User: The site on this methyltransferase from a viral metagenome mixes arginines, aromatic rings and exposed backbone. How can a minibinder pair with those groups well enough to repay stripping away their water?

Target: MQFTIKCVKDFLAREGFVYTVRGYKMRDDEIFIRGLGKHQRIFVKEIQTKQDLDEFVTCSGFNNTENWWQTILRFCGNNQKWLYLVEKRG

Starting binder: QSLRELLSEKQYKAYVEIRNAMEKVLKEYGESDAGRIMESYIEGAVSDFSLEELDQMLDAIEAMLEEYGDFGLMVVDILEQIIGKRQ

Computed backbone of the complex, before any changes:
Amino acid sequence: MQFTIKCVKDFLAREGFVYTVRGYKMRDDEIFIRGLGKHQRIFVKEIQTKQDLDEFVTCSGFNNTENWWQTILRFCGNNQKWLYLVEKRG
Amino acid sequence: QSLRELLSEKQYKAYVEIRNAMEKVLKEYGESDAGRIMESYIEGAVSDFSLEELDQMLDAIEAMLEEYGDFGLMVVDILEQIIGKRQ
């Protein structure tokens, strides 16, 4: 089921910020998100374990840490995981 | 079912070139540098695309993210950046 990106985009659109994970390092930058405008991407921390997600999960668009972790594993596999804060600008 | 079915020939050719470049970049430089290197590469690979072509390409890759994992996410992230720069 492909609602993972939707739940993140919906949270971001509603709240103006979101925590999200990638399996690759990206620099802090001003970014564009289609339909939502300009945002800032800010590196927060490396994620080593599922428990590292616990303090961010309520602002991730996911219902719980387990669902978030399983989605991260599906997309990132065994890659190092980088957590970002994405905030609306303007 | 697959990106070949969702993309034009032009878009699919660019996608294959990007995928091949990403595989080399990840092997040589690793995940910590790949995003930076691939931003430049993807911008070049789609330099002659219209915003409409980029938008449709991004839609197709988003629809297939489960099959293309972290590579697909990187491409989506970078394509959105390119679209934003060109607006």

Reply: It begins with mostly acidic contacts. Binder D55, D59 and E62 form salt bridges with target R34, while binder D77 meets target R22 and Y24. All structures and binding effects here are predictions from modelled interfaces, not measurements.

User: Each round alters the template, the best design so far. What should D55S+Q81F do to binding?

Reply: Probably weaken it. Binder D55 pairs with target R34, and binder Q81 hydrogen-bonds to target D29. Serine lacks the charge and phenylalanine the polar group, but the variant has no reliable placement to show which matters.

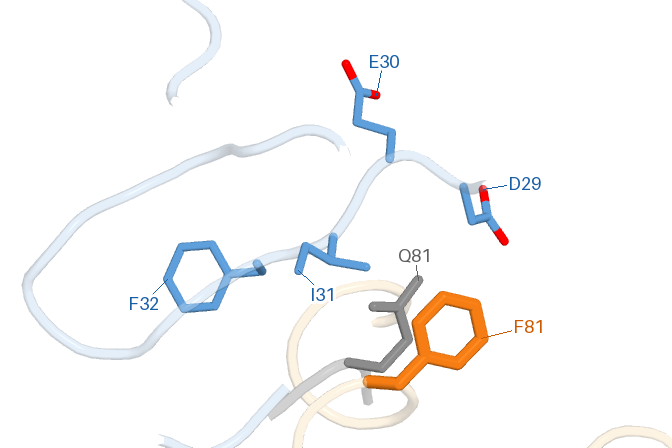
Q81F is shown near target D29, E30, I31 and F32, with the old side chain gray, the new orange and target residues blue. In every panel, a dashed line is a polar contact in that particular model; the text counts only contacts that most of the models share.

User: Characterise the effect of D70G+M74H.

Reply: Unfavourable: predicted binding suffers. Binder position 70 trades packing on target C76 for a backbone hydrogen bond with F75. Histidine still touches target Y24, but binder positions 73 and 74 lose their backbone bonds to it, a plausible cost.

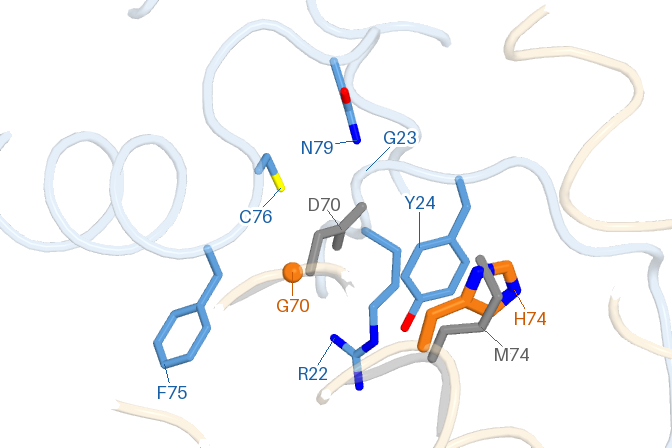
D70G+M74H is shown near target Y24, F75 and C76.

User: With L65K, would the complex be more or less stable?

Reply: Far less stable, by prediction. Binder L65 only grazes target I5 and F75, yet the variant cannot be placed confidently. Such light contacts do not explain so large a loss.

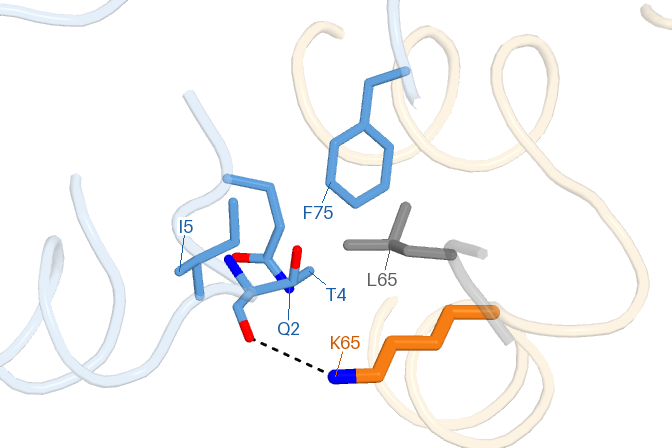
L65K is shown near target T4, I5 and F75.

User: Is L58W+E66D+E80D+Q87M better, worse or a tie?

Reply: Worse, as modelled. Binder L58 and E80 contact target R34, binder E66 pairs with target R74, and binder Q87 rests on target F32. Shorter acids may fall short, or tryptophan may crowd the site, but the new arrangement is uncertain.

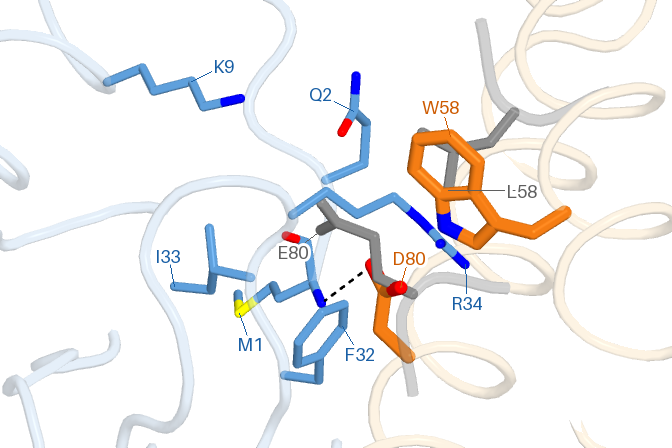
L58W+E80D is shown near target F32, I33 and R34.

User: Could E80A+Q87M cost the binder some grip?

Reply: No, the predicted grip stays about the same, so the template stands. Binder position 80 exchanges target R34 for M1, and binder position 87 leaves target F32. New hydrogen bonds, including binder D77 to the target M1 backbone, may offset the losses.

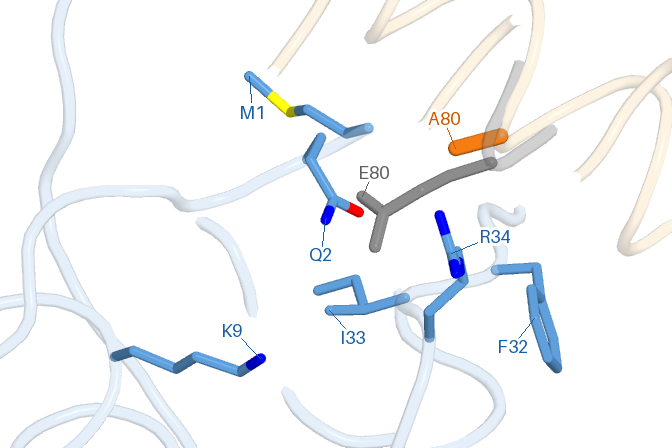
E80A is shown near target M1, Q2 and R34.

User: What do you expect from D59E?

Reply: Probably weaker binding. The longer acid keeps the salt bridge to target R34 and adds packing, but binder L73 loses its backbone bond to target Y24. The extra length may shift the fit elsewhere.

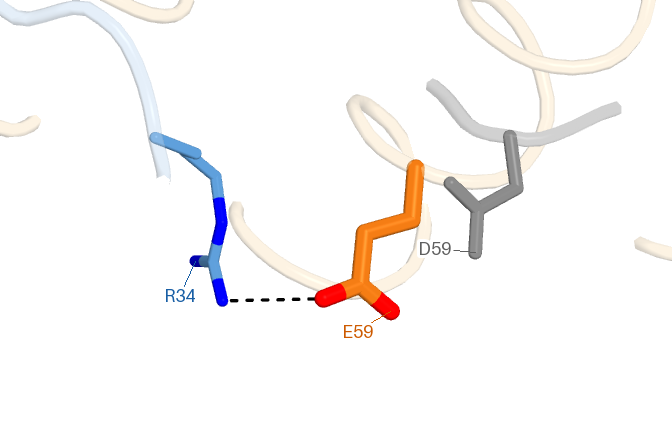
D59E is shown beside target R34.

User: How would you describe the effect of E31Q+D55N?

Reply: Favourable: predicted binding improves, and this becomes the template. On helix 2, binder position 31 exchanges a backbone bond with target K25 for hydrogen bonds to the G23 and Q80 backbones. Binder N55 hydrogen-bonds to target R34 without the former salt bridge. Amides can donate to backbone carbonyls as carboxylates cannot, though neither substitution earns separate credit.

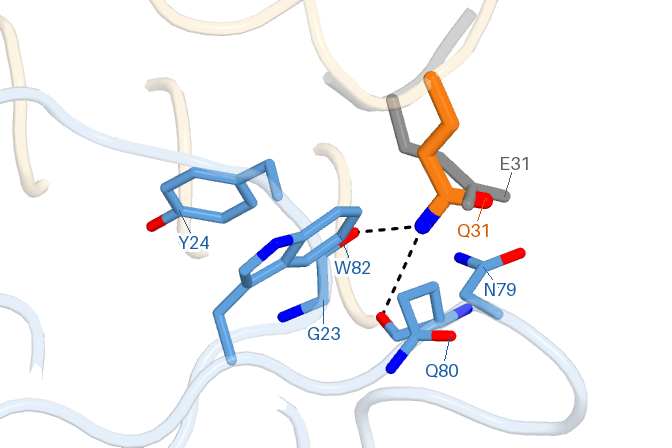
E31Q is shown near target G23, N79, Q80 and W82.

User: Would N55E+L65W make the complex more or less stable?

Reply: Less stable, in the prediction. Binder position 55 loses its hydrogen bond to target R34 despite gaining a complementary charge, and binder position 65 moves from target T4 to F75. Either change could be responsible.

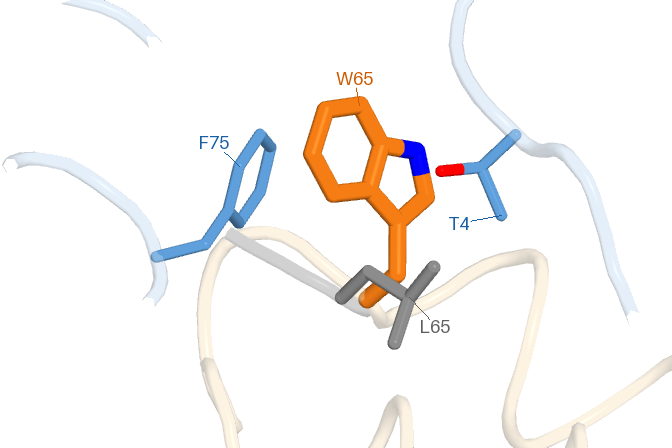
L65W is shown near target T4 and F75.

User: Tag M64H+E80S as better, worse or a tie.

Reply: Better, as computed, and both carry forward. In the template, binder E80 reaches target M1, Q2, F32, I33 and R34. Serine keeps only M1 and Q2, while binder D77 gains a backbone bond with target M1. A smaller residue may let helix 4 settle there. Binder position 64 has no steady contact either way, but could contribute indirectly.

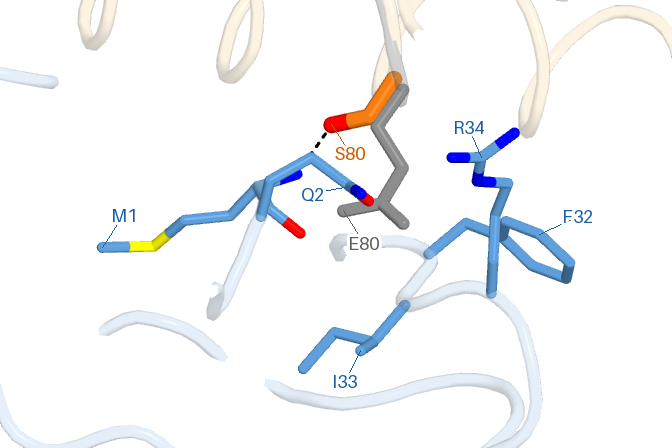
E80S is shown near target M1, Q2 and R34.

User: Could D70N loosen the grip?

Reply: No, the predicted grip tightens, giving a new template. Binder N70 keeps hydrogen bonds to the target G23 and F75 backbones and packing on C76, but leaves Y24 and N79. Binder Q31 now bonds to target N79 instead of G23. A neutral amide may be easier than an acid to bury against backbone.

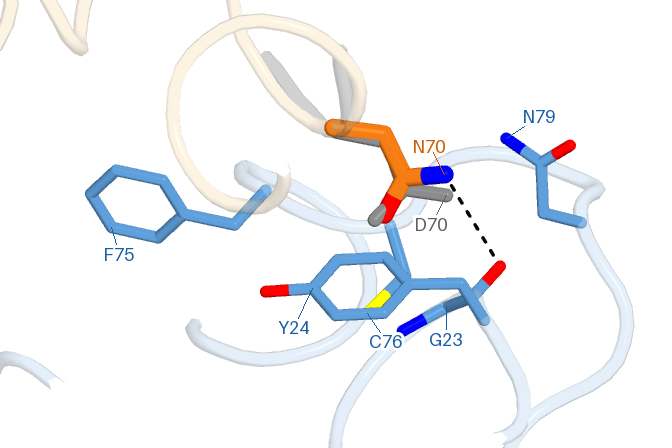
D70N is shown near target G23, F75, C76 and N79.

User: What would E39Y+L58Y+N70T+L73Y do to binding?

Reply: Probably weaken it greatly. Binder position 39 loses its salt bridge to target R27, position 58 its packing on target Q2, and position 70 its bonds to target G23 and F75. New contacts, including binder Y73 against target Y24 and F75, apparently cannot compensate.

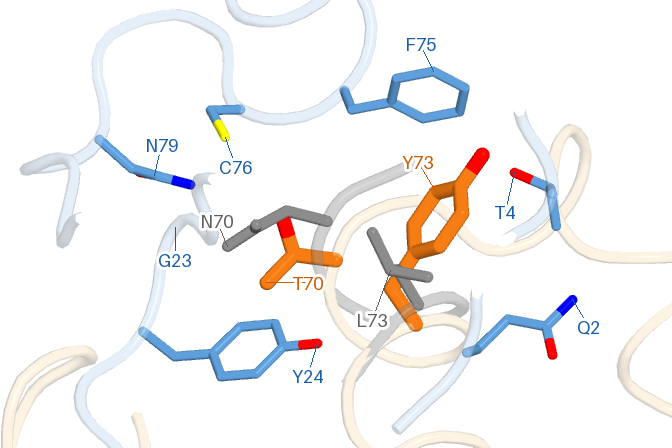
N70T+L73Y is shown near target G23, Y24, F75 and N79.

User: Characterise G35Y+E39W+V76Y+D77K.

Reply: Strongly unfavourable for predicted binding, with no dependable docking. Lysine puts a positive charge where binder D77 pairs with target R22, and tryptophan removes the acid facing target R27. The tyrosines add bulk near target K25 and Q2. Repulsion and crowding are both plausible.

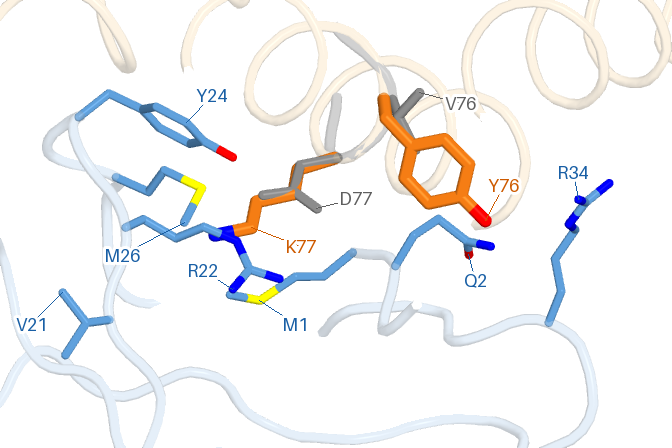
V76Y+D77K is laid onto the template's pose near target Q2, R22 and Y24.

User: Is the complex more or less stable with Q31H+D77Y?

Reply: Much less stable, as modelled. Binder Q31 bonds to target N79 and Q80, and binder D77 links target M1, Q2, R22 and Y24. The variant's position is unresolved. Losing that acid again looks costly, although histidine may share the blame.

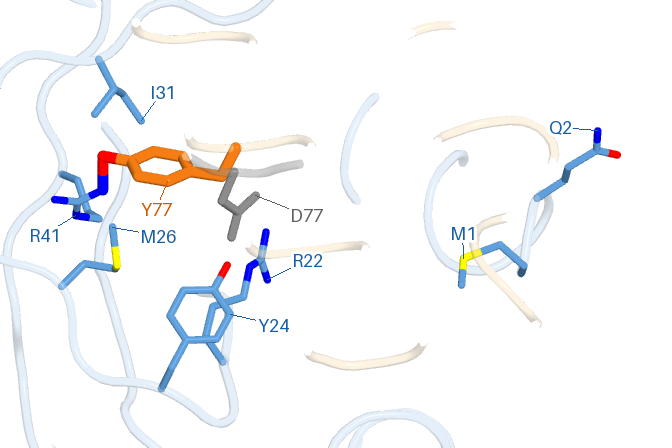
D77Y is shown near target M1, Q2, R22 and Y24.

User: Better, worse or a tie for D33E?

Reply: A predicted tie, leaving the template unchanged. Neither acid at this helix 2 position makes a lasting target contact.

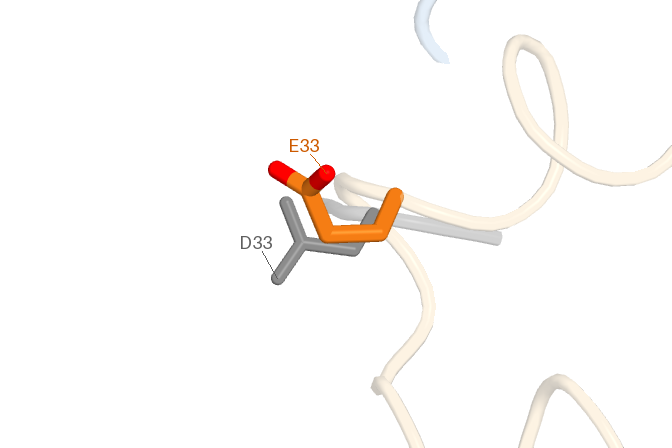
D33E is shown with no target residue close enough to draw.

User: Could E39D+L65K cost some grip?

Reply: Yes, the predicted grip loosens. Binder D39 retains the salt bridge to target R27, and binder K65 adds a hydrogen bond to target T4 and packing on F75. Binder L58 leaves target Q2, but the contacts offer no clear explanation.

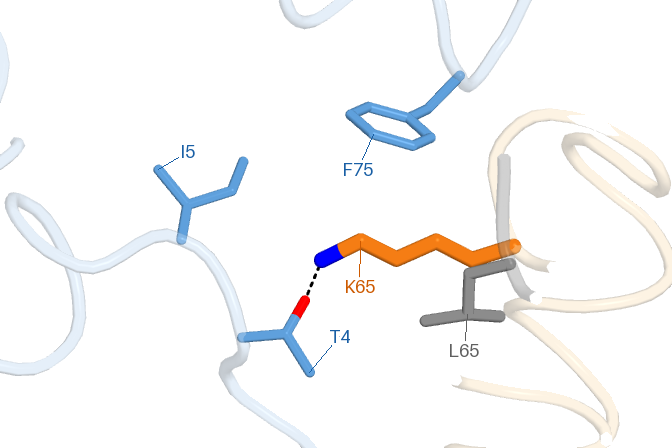
L65K is shown beside target T4, I5 and F75.

User: What do you expect of Q31E+R36I+G69K+Q81D?

Reply: Probably stronger binding, and all four enter the template. Binder position 81 trades a hydrogen bond to target D29 for a salt bridge with R41 and a bond to the M1 backbone. Binder I36 lies against target K25, M26 and R27, where arginine only brushed like charges. Binder E31 keeps glutamine's contacts and K69 hardly reaches the target, while E62 loses its bridge to target R34. Better charge matching may explain the combined gain.

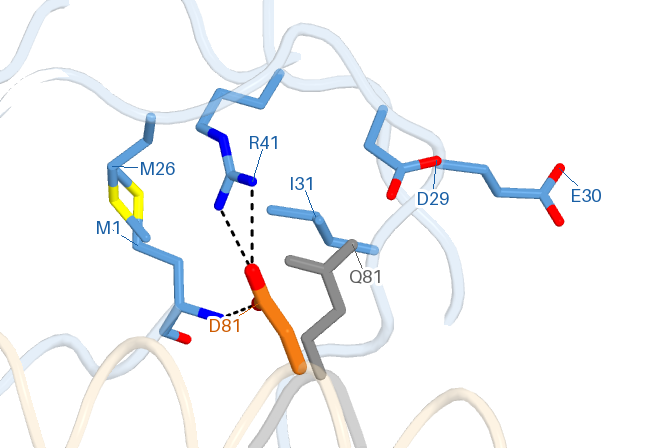
Q81D is shown near target M1, D29 and R41.

User: Describe the effect of D33T.

Reply: Neutral: predicted binding is essentially unaltered, and the template stays. Binder D33 only skims target K25, so threonine has little contact to lose.

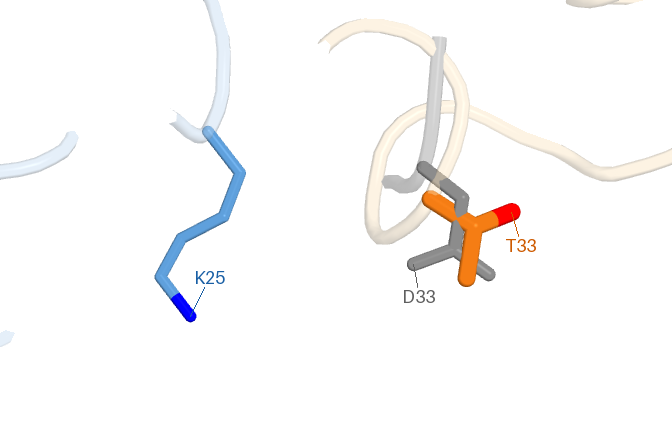
D33T is shown near target K25.

User: Would D33E+K69G+S80N+D81Q leave the complex more or less stable?

Reply: Far less stable, by prediction. Binder position 81 gives up target R41 and M1 and returns to D29. Binder N80 keeps target M1 and adds a bond to the F32 backbone, while binder positions 33 and 69 remain marginal. The lost salt bridge is a likely contributor, though it is not isolated.

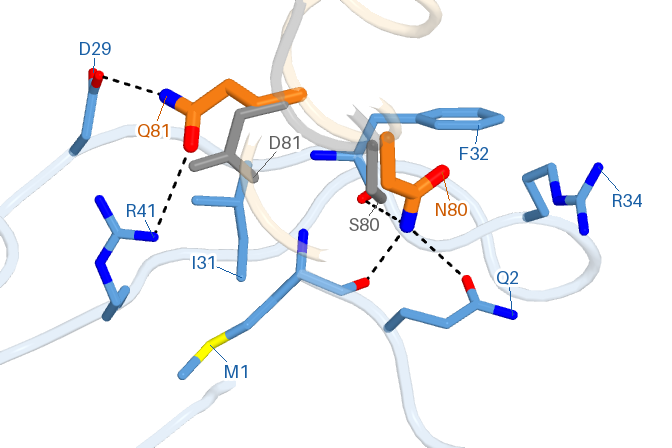
S80N+D81Q is shown near target M1, D29, F32 and R41.

User: Is E31P+D33E better, worse or a tie?

Reply: A computed tie, so neither is kept. Proline loses binder E31's bonds to target N79 and Q80, while binder E33 gains a salt bridge with target K25. These may cancel, or both may matter little.

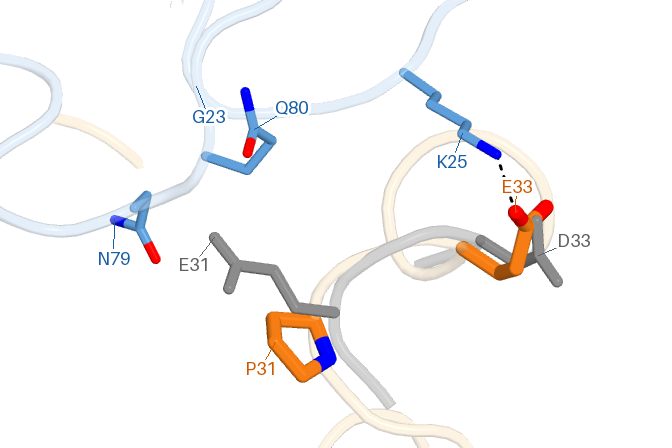
E31P+D33E is shown near target K25, N79 and Q80.

User: Which design is best overall?

Reply: The one carrying R36I+D55N+M64H+G69K+D70N+E80S+Q81D, with position 31 back to glutamate. It is predicted to bind far better than the start, through a confidently modelled interface.

Final binder: QSLRELLSEKQYKAYVEIRNAMEKVLKEYGESDAGIIMESYIEGAVSDFSLEELNQMLDAIEAHLEEYKNFGLMVVDILSDIIGKRQ

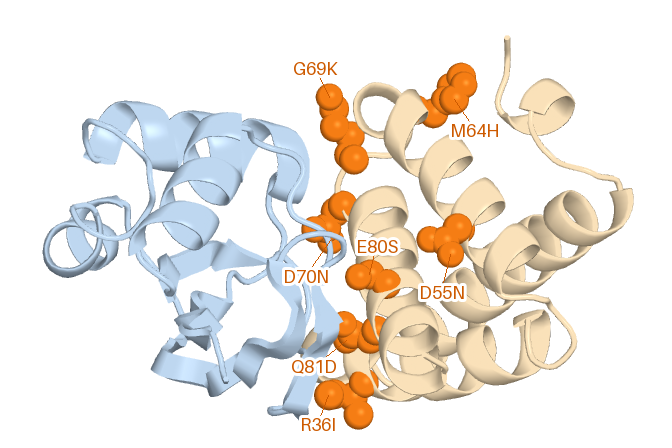
The final complex shows the target in pale blue and the binder in pale orange, with side chains that differ from the start as orange spheres.

User: What does this target want from a binder?

Reply: The predictions favor an interface centred on helix 4, with binder D77 and D81 facing target R22 and R41, and the backbone of binder L73 and M74 bonding to target Y24. They favor a neutral amide at binder position 70, the only gain traced to a single substitution. Grouped substitutions also support a small residue at 80, an amide at 55 and a hydrophobic side chain at 36. Around these, binder E39, D59 and E66 pair with target R27, R34 and R74.

On the binder, the predictions discourage lysine at 65 and a longer acid at 59. With less certainty about individual causes, they also disfavor replacing the acids at 77 and 81 or adding bulky aromatics across this face.